Client: My problem is a helical surface where leucines lie among lysines and glutamates. A binder has to cover the greasy patches without burying a charge or leaving a polar group unpaired. The target is the large ribosomal subunit protein uL29, and the binder is a nanobody, numbered sequentially along the chain.
Target sequence: MNDLKLLRSKLSTETIEELYKNLNLLKKELFNLRFQQALGELKNTSRFSLVKKSIARIKTELTKRSNSEEY
Starting nanobody: QVQLVESGGGLVQAGGSLRLSCAASGFTFSLFDMGWYRQAPGKEREFVAAITSNGGSTYYADSVKGRFTISRDNAKNTVYLQMNSLKPEDTAVYYCAVVSEALIGSPDGGLYWGQGTQVTVSS

Predicted structure:
């Protein structure tokens, strides 16, 4: 819970370029985690959850900035 | 631009020590696990060490356990590798990487790679 608040605070101060770079890296990690899960080799399910939540939060921030551009 | 810039490599005699640093920029450093890999000429790149995003857990290849220590400073966006009791077989290019915890120990476990720094251990 506190980690999510910290993530939101950090994301609000980052440039759009930085948000996309974080997103790309997290998507690569998610692909690897999903592959390991499918093989039954995934050991750290909390990292899997954090990566998914972080991707969702970044997408929300990107949408919020797109909407705030106003028309 | 994601950048990982390694430094601290060089020539050292067997039994000596070196400390590698990796300065990171262009992404949210504290969100990611970080690690070190190495590649000797003619060999596959191999895992050396990894540290979780918050510094709570560390992982080491069996060949370096007890001799190498990975650490990170999230305020400085920097990862360190303290290398003690160096051996000629530690000679390699050392790469800083953003790592996937799921692939720790795999030669392809990095999501993004630095340019590398040469470490040479003479006998």
């Amino acid at each position: 819970m506190n980690d999510l608040k910290l993530l939101r605070s950090k994301l609000s101060t980052e440039t759009i370029e930085e948000l996309y770079k974080n997103l790309n890296l997290l998507k690569k990690e998610l692909f690897n985690l999903r592959f390991q899960q499918a093989l039954g080799e995934l050991k750290n399910t909390s990292r899997f959850s954090l990566v998914k939540k972080s991707i969702a939060r970044i997408k929300t921030e990107l949408t919020k900035r797109s909407n705030s551009e106003e028309y | 631009q994601v950048q990982l810039v390694e430094s601290g490599g060089g020539l050292v005699q067997a039994g000596g020590s070196l400390r590698l640093s990796c300065a990171a920029s262009g992404f949210t450093f504290s969100l990611f696990d970080m690690g070190w890999y190495r590649q000797a000429p003619g060999k596959e790149r191999e895992f050396v060490a990894a540290i979780t995003s918050n510094g709570g857990s560390t992982y080491y290849a069996d060949s370096v356990k007890g001799r190498f220590t990975i650490s990170r400073d999230n305020a400085k966006n920097t990862v360190y590798l303290q290398m003690n009791s160096l051996k000629p077989e530690d000679t390699a290019v050392y790469y800083c990487a953003v790592v996937s915890e799921a692939l720790i120990g795999s030669p392809d476990g990095g999501l993004y790679w630095g340019q590398g720094t040469q470490v040479t251990v003479s006998s």
How far can I trust what you tell me about it?

Consultant: Treat all of it as prediction. The structures are modelled, and the binding outcomes are computer estimates drawn from predicted interfaces; nothing has been measured. In the starting model, CDR1 of the binder lies over target residues L7, L25 and L26, while CDR3 reaches K28, E29, N32 and Q36. That design is our first reference.

Client: The first trial pairs two mutations, F to I at position 32 and S to Y at position 100. What do the old residues do?

Consultant: F32, in CDR1, packs against L25 and L26 of the target. S100, in CDR3, only grazes E29 and N32. Together the mutations are predicted to diminish binding, so the reference stays. The model finds no dependable pose, so new contacts can't be read. I32 is still greasy but lacks the aromatic ring, and Y100 is far bulkier than serine; either could be responsible.

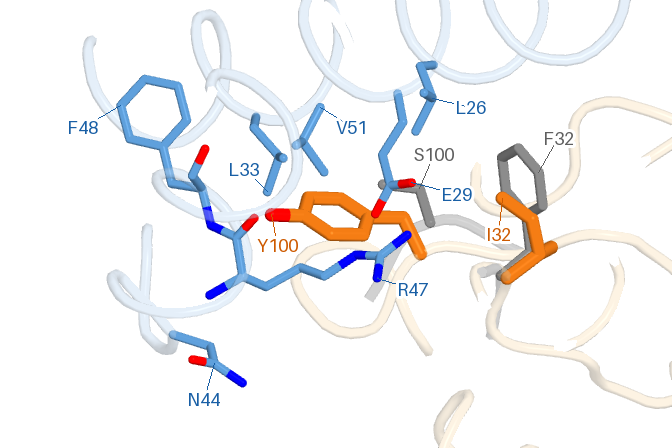
F to I at position 32 and S to Y at position 100, old side chains gray and new ones orange, laid onto the earlier pose near target residues L26, E29 and R47 in blue. Dashes in these pictures mark polar contacts in a single prediction; a bond that most other predictions lack is treated as absent in the text.

Client: Now S to R at position 100, by itself?

Consultant: The serine has the same light touch on E29 and N32. This trial is predicted to diminish binding greatly, and the reference is unchanged. Again no pose is reliable enough to show what R100 would touch. Its size is a plausible obstacle, since its positive charge alone should not offend E29.

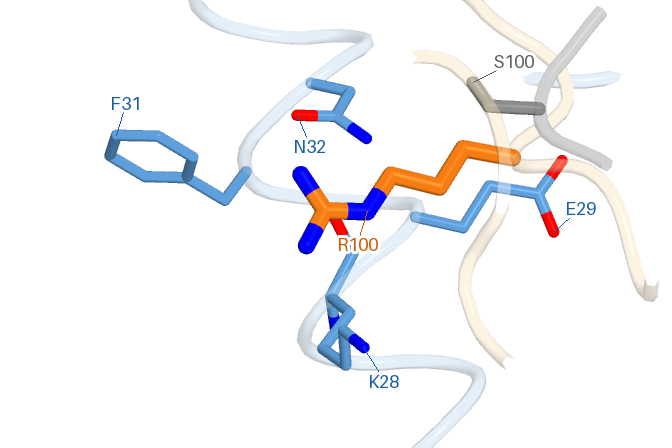
S to R at position 100, laid onto the earlier pose near target residues K28, E29, F31 and N32.

Client: Next come G to T at position 26 and L to I at position 103.

Consultant: G26, in CDR1, skims E18 and K21, and L103, in CDR3, packs on N32. Predicted binding stays about level, so the pair is not carried forward. T26 and I103 keep those same contacts, while V2 of the binder framework shifts from K21 to L25. Isoleucine is as greasy as leucine and similar in size, which probably explains the small effect.

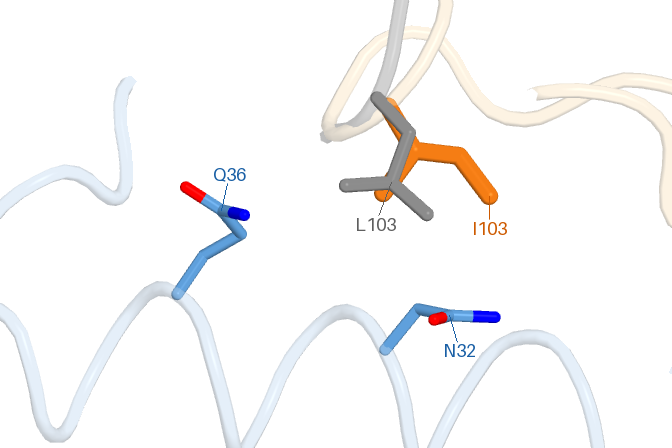
L to I at position 103, near target residues N32 and Q36.

Client: And T to I at position 28 with Y to V at position 112?

Consultant: T28, in CDR1, hydrogen-bonds to E14 and N22, and its backbone makes a further hydrogen bond to N22. Y112, late in CDR3, just brushes L25. The trial is predicted to leave binding roughly where it was, and the reference holds. I28 packs on E14 and N22 and keeps the backbone bond; V112 still brushes L25. Greasy contact may make up for the lost side-chain hydrogen bonds, though the pairing leaves that open.

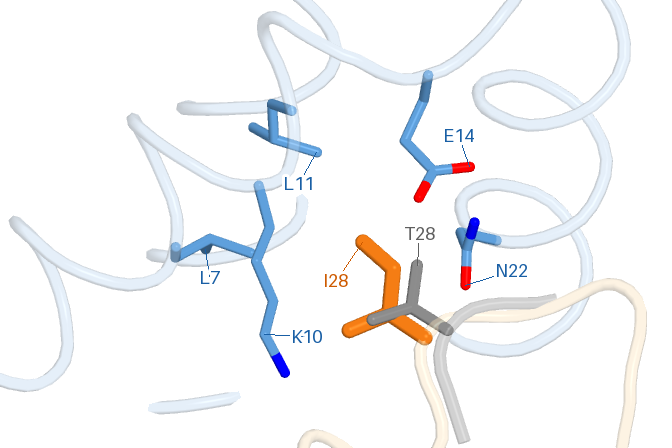
T to I at position 28, near target residues L7, K10, E14 and N22.

Client: Position 112 again, then, this time Y to D alone.

Consultant: Y112 starts from that same faint contact with L25. Here the model is predicted to boost binding, and D112 joins the reference. Yet D112 touches L25 no more firmly than tyrosine did. The one listed gain is elsewhere, with L31 of the binder now packing on S54. The contacts don't really explain the improvement.

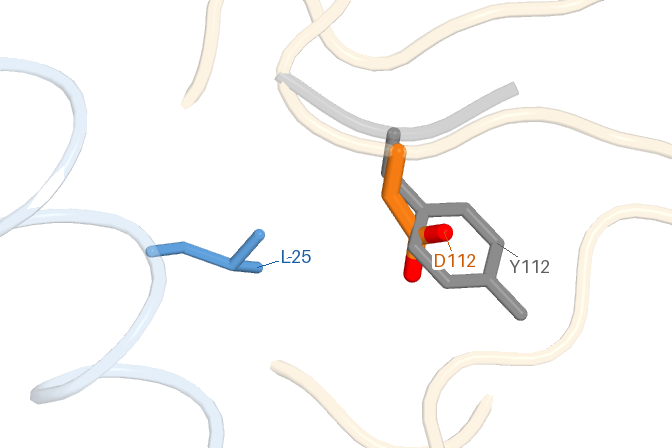
Y to D at position 112, near target residue L25.

Client: With D112 in place, what about G to D at position 26?

Consultant: G26 has no side chain to offer and merely skims E18 and K21. Predicted binding barely moves, so G26 remains in the reference. D26 does form a salt bridge with K21 and packs on it, but it also sits near E18, another negative charge. Attraction and repulsion may roughly cancel. Elsewhere V98 gains L25, and L31 loses S54.

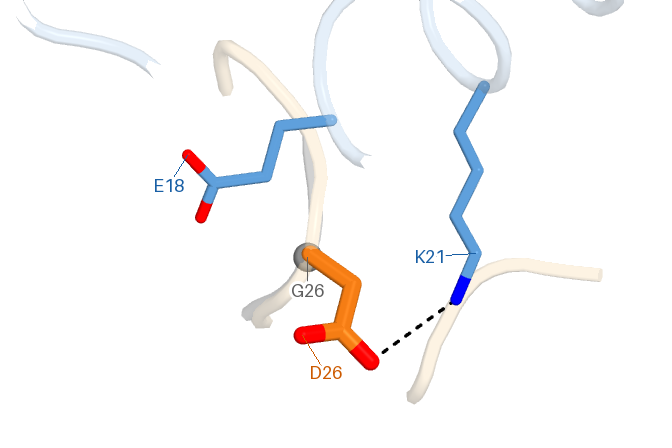
G to D at position 26, near target residues E18 and K21.

Client: The next trial joins T to K at position 28 and L to Y at position 111.

Consultant: T28 has its hydrogen bonds to E14 and N22. L111, in CDR3, packs on K28 and E29, and its backbone hydrogen-bonds to K28. The pair is predicted to diminish binding severely, and neither mutation is kept. With no trustworthy pose, the new contacts are unknown. K28 of the binder would bring a positive charge close to K10 of the target, a possible cause, but Y111 could equally be at fault.

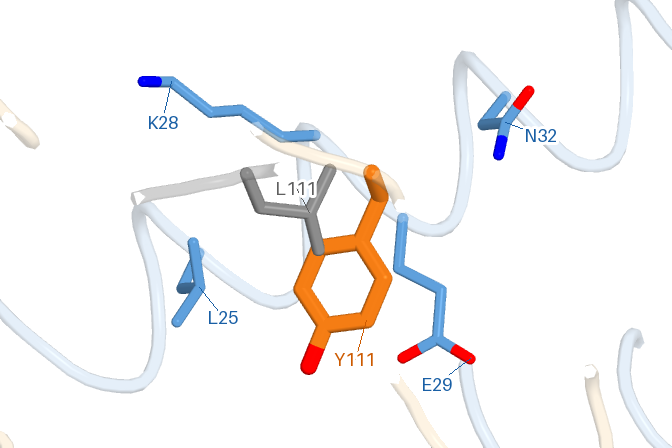
L to Y at position 111, near target residues L25, K28, E29 and N32.

Client: What if position 32 goes from F to N, with nothing else changed?

Consultant: In the current reference F32 packs on N22, L25 and L26. A large loss of binding is predicted, so F32 stays. N32 of the binder only grazes N22 and L25, and the whole pose shifts: L31 loses L26, S54 and its backbone hydrogen bond to R47, while A102 picks up R47 and L103 picks up Q36. A polar side chain is likely a poor partner for those leucines.

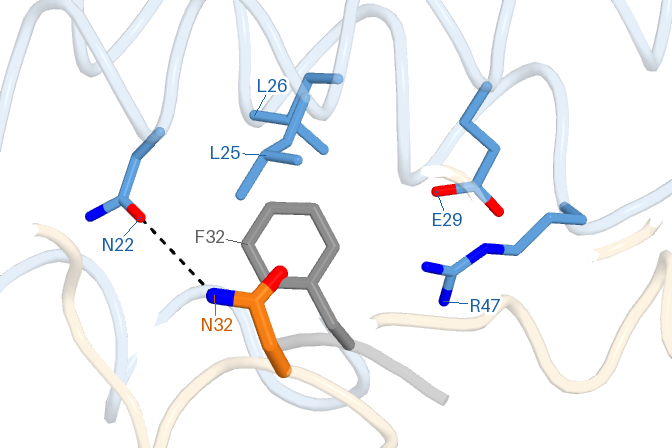
F to N at position 32, near target residues N22, L25, L26, E29 and R47.

Client: Back to position 28, with T to R alone. E14 is right there, after all.

Consultant: It is, and T28 already hydrogen-bonds to it and to N22. Even so, the trial is predicted to diminish binding, and T28 is retained. R28 does make a salt bridge with E14 and keeps the backbone bond to N22, but it also packs on K10. Crowding two positive charges together may offset the gain. V2 loses K21 and L31 loses S54 as well.

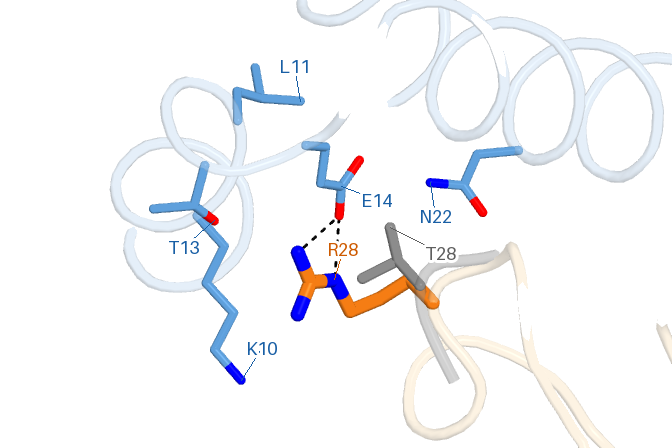
T to R at position 28, near target residues K10, E14 and N22.

Client: Then L to W at position 31 together with F to K at position 32?

Consultant: L31, in CDR1, packs on L7, L26 and S54, and its backbone hydrogen-bonds to R47. F32 covers N22, L25 and L26. Changing both is predicted to diminish binding drastically; the reference stands. No clear pose emerges to show new contacts. A charged lysine is ill suited to a leucine patch, though W31 may contribute and the trial can't divide the blame.

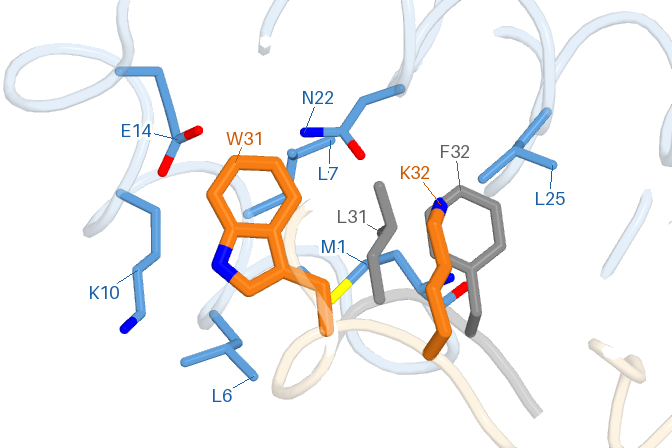
L to W at position 31 and F to K at position 32, near target residues L7, K10, N22 and L25.

Client: Does L to K at position 31 alone make that clearer?

Consultant: It tests the same leucine, with its contacts to L7, L26 and S54. Binding is again predicted to fall far, and L31 stays. The model offers no firm placement for K31. The likely reason is charge: lysine would have to sit against L7 and L26, which offer it nothing to pair with.

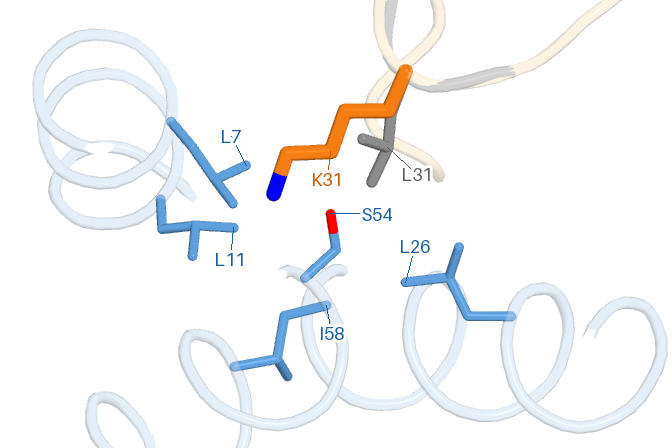
L to K at position 31, laid onto the earlier pose near target residues L7, L26 and S54.

Client: Next, F to Y at position 32 and S to E at position 100.

Consultant: F32 still packs on N22, L25 and L26, and S100 now packs on E29. The prediction is a steep drop in binding, so both old residues remain. New contacts can't be assigned with any confidence. E100 would put a negative charge beside E29, a likely source of repulsion, but Y32 changes at the same time and its share is unknown.

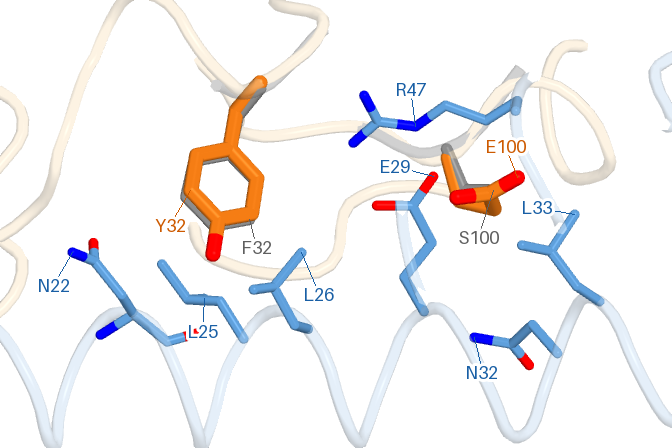
F to Y at position 32 and S to E at position 100, laid onto the earlier pose near target residues N22, L25, L26 and E29.

Client: And G to S at position 26 with L to F at position 111?

Consultant: G26 skims E18 and K21; L111 packs on K28 and E29 and has its backbone hydrogen bond to K28. This pair is predicted to diminish binding, and it is set aside. S26 touches no more than glycine did. F111 adds packing on N32 but loses the backbone bond. The larger ring may disturb that spot, though two mutations are in play.

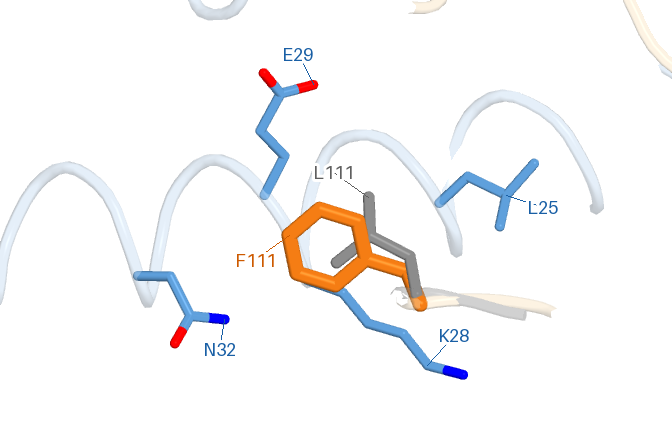
L to F at position 111, near target residues L25, K28, E29 and N32.

Client: So try L to F at position 111 without the other.

Consultant: The leucine's contacts are as before. Binding is once more predicted to weaken, and L111 is kept. F111 again gains N32 and loses the backbone hydrogen bond to K28, while L103 adds Q36. F111 alone is therefore enough for a predicted loss, and its extra bulk is the likely reason.

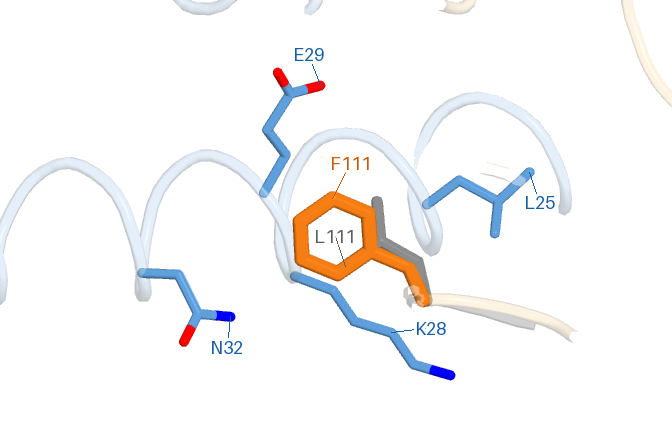
L to F at position 111 as a lone mutation, near target residues L25, K28, E29 and N32.

Client: The next trial returns to G to D at position 26, now alongside T to Y at position 28.

Consultant: G26 makes only its light contacts, and T28 hydrogen-bonds to E14 and N22. Together the mutations are predicted to boost binding, and both enter the reference. D26 pairs with K21 despite nearby E18, as before. Y28 packs on L7 and K10 and keeps the backbone bond to N22. L31 swaps S54 for L50, V98 gains L25, and V2 loses K21. Since D26 alone changed little, Y28 or the combination probably matters; an uncharged aromatic ring can cover both L7 and K10.

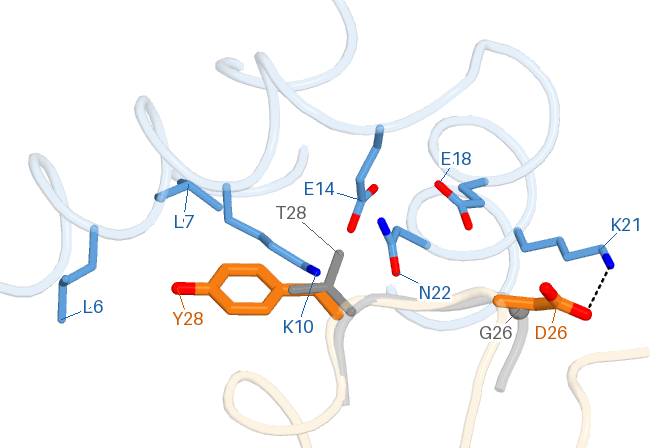
G to D at position 26 and T to Y at position 28, near target residues L7, K10, E18, K21 and N22.

Client: On that reference, S to K at position 57 and E to S at position 101?

Consultant: S57, in CDR2, has no steady contact with the target. E101, in CDR3, hydrogen-bonds to N44. The pair is predicted to boost binding and becomes the reference. K57 still finds no steady partner. S101 hydrogen-bonds to E29 through both side chain and backbone, and packs on R47. Nearby, S100 gains a hydrogen bond to N32, A102 gains L33, and V2 regains K21. Removing a negative charge near E29 may help, but K57's share is untested.

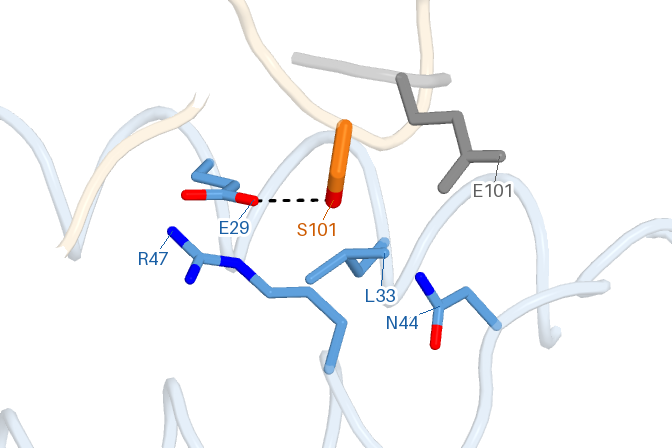
E to S at position 101, near target residues E29, L33, N44 and R47.

Client: Where does that leave the series?

Consultant: That last reference is the overall best, carrying D26, Y28, K57, S101 and D112. Its binding is predicted to be far stronger than the starting design's, and its modelled interface is confident.
Best design: QVQLVESGGGLVQAGGSLRLSCAASDFYFSLFDMGWYRQAPGKEREFVAAITSNGGKTYYADSVKGRFTISRDNAKNTVYLQMNSLKPEDTAVYYCAVVSSALIGSPDGGLDWGQGTQVTVSS

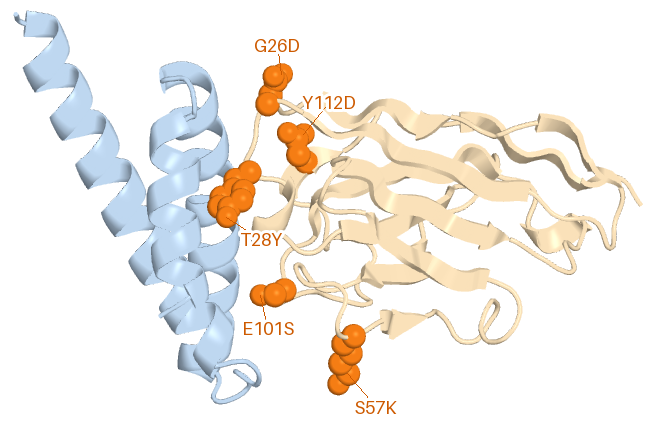
The whole complex, target pale blue and binder pale orange, with side chains that differ from the start as orange spheres.

Client: What, then, does this target want from a binder?

Consultant: The predictions favor a greasy CDR1 core. L31 and F32 should meet the leucines around L25 and L26; K31 and N32, each tried alone, are predicted to cost heavily. At position 28 they favor an uncharged side chain: tyrosine does well alongside D26, whereas arginine alone loses ground near K10. At position 26, aspartate can pair with K21, but E18 limits its worth and alone it changes little.

In CDR3, keep L111, because phenylalanine there is predicted to weaken binding. Keep position 100 small: arginine fails alone, and tyrosine and glutamate fail in pairs. Near E29, a small polar residue such as S101 looks better than glutamate, though it was tested only with K57. Position 103 seems to accept leucine or isoleucine. D112 helps in the predictions for reasons the contacts don't show. Above all, avoid setting charges against the leucines, or positive charge beside K10.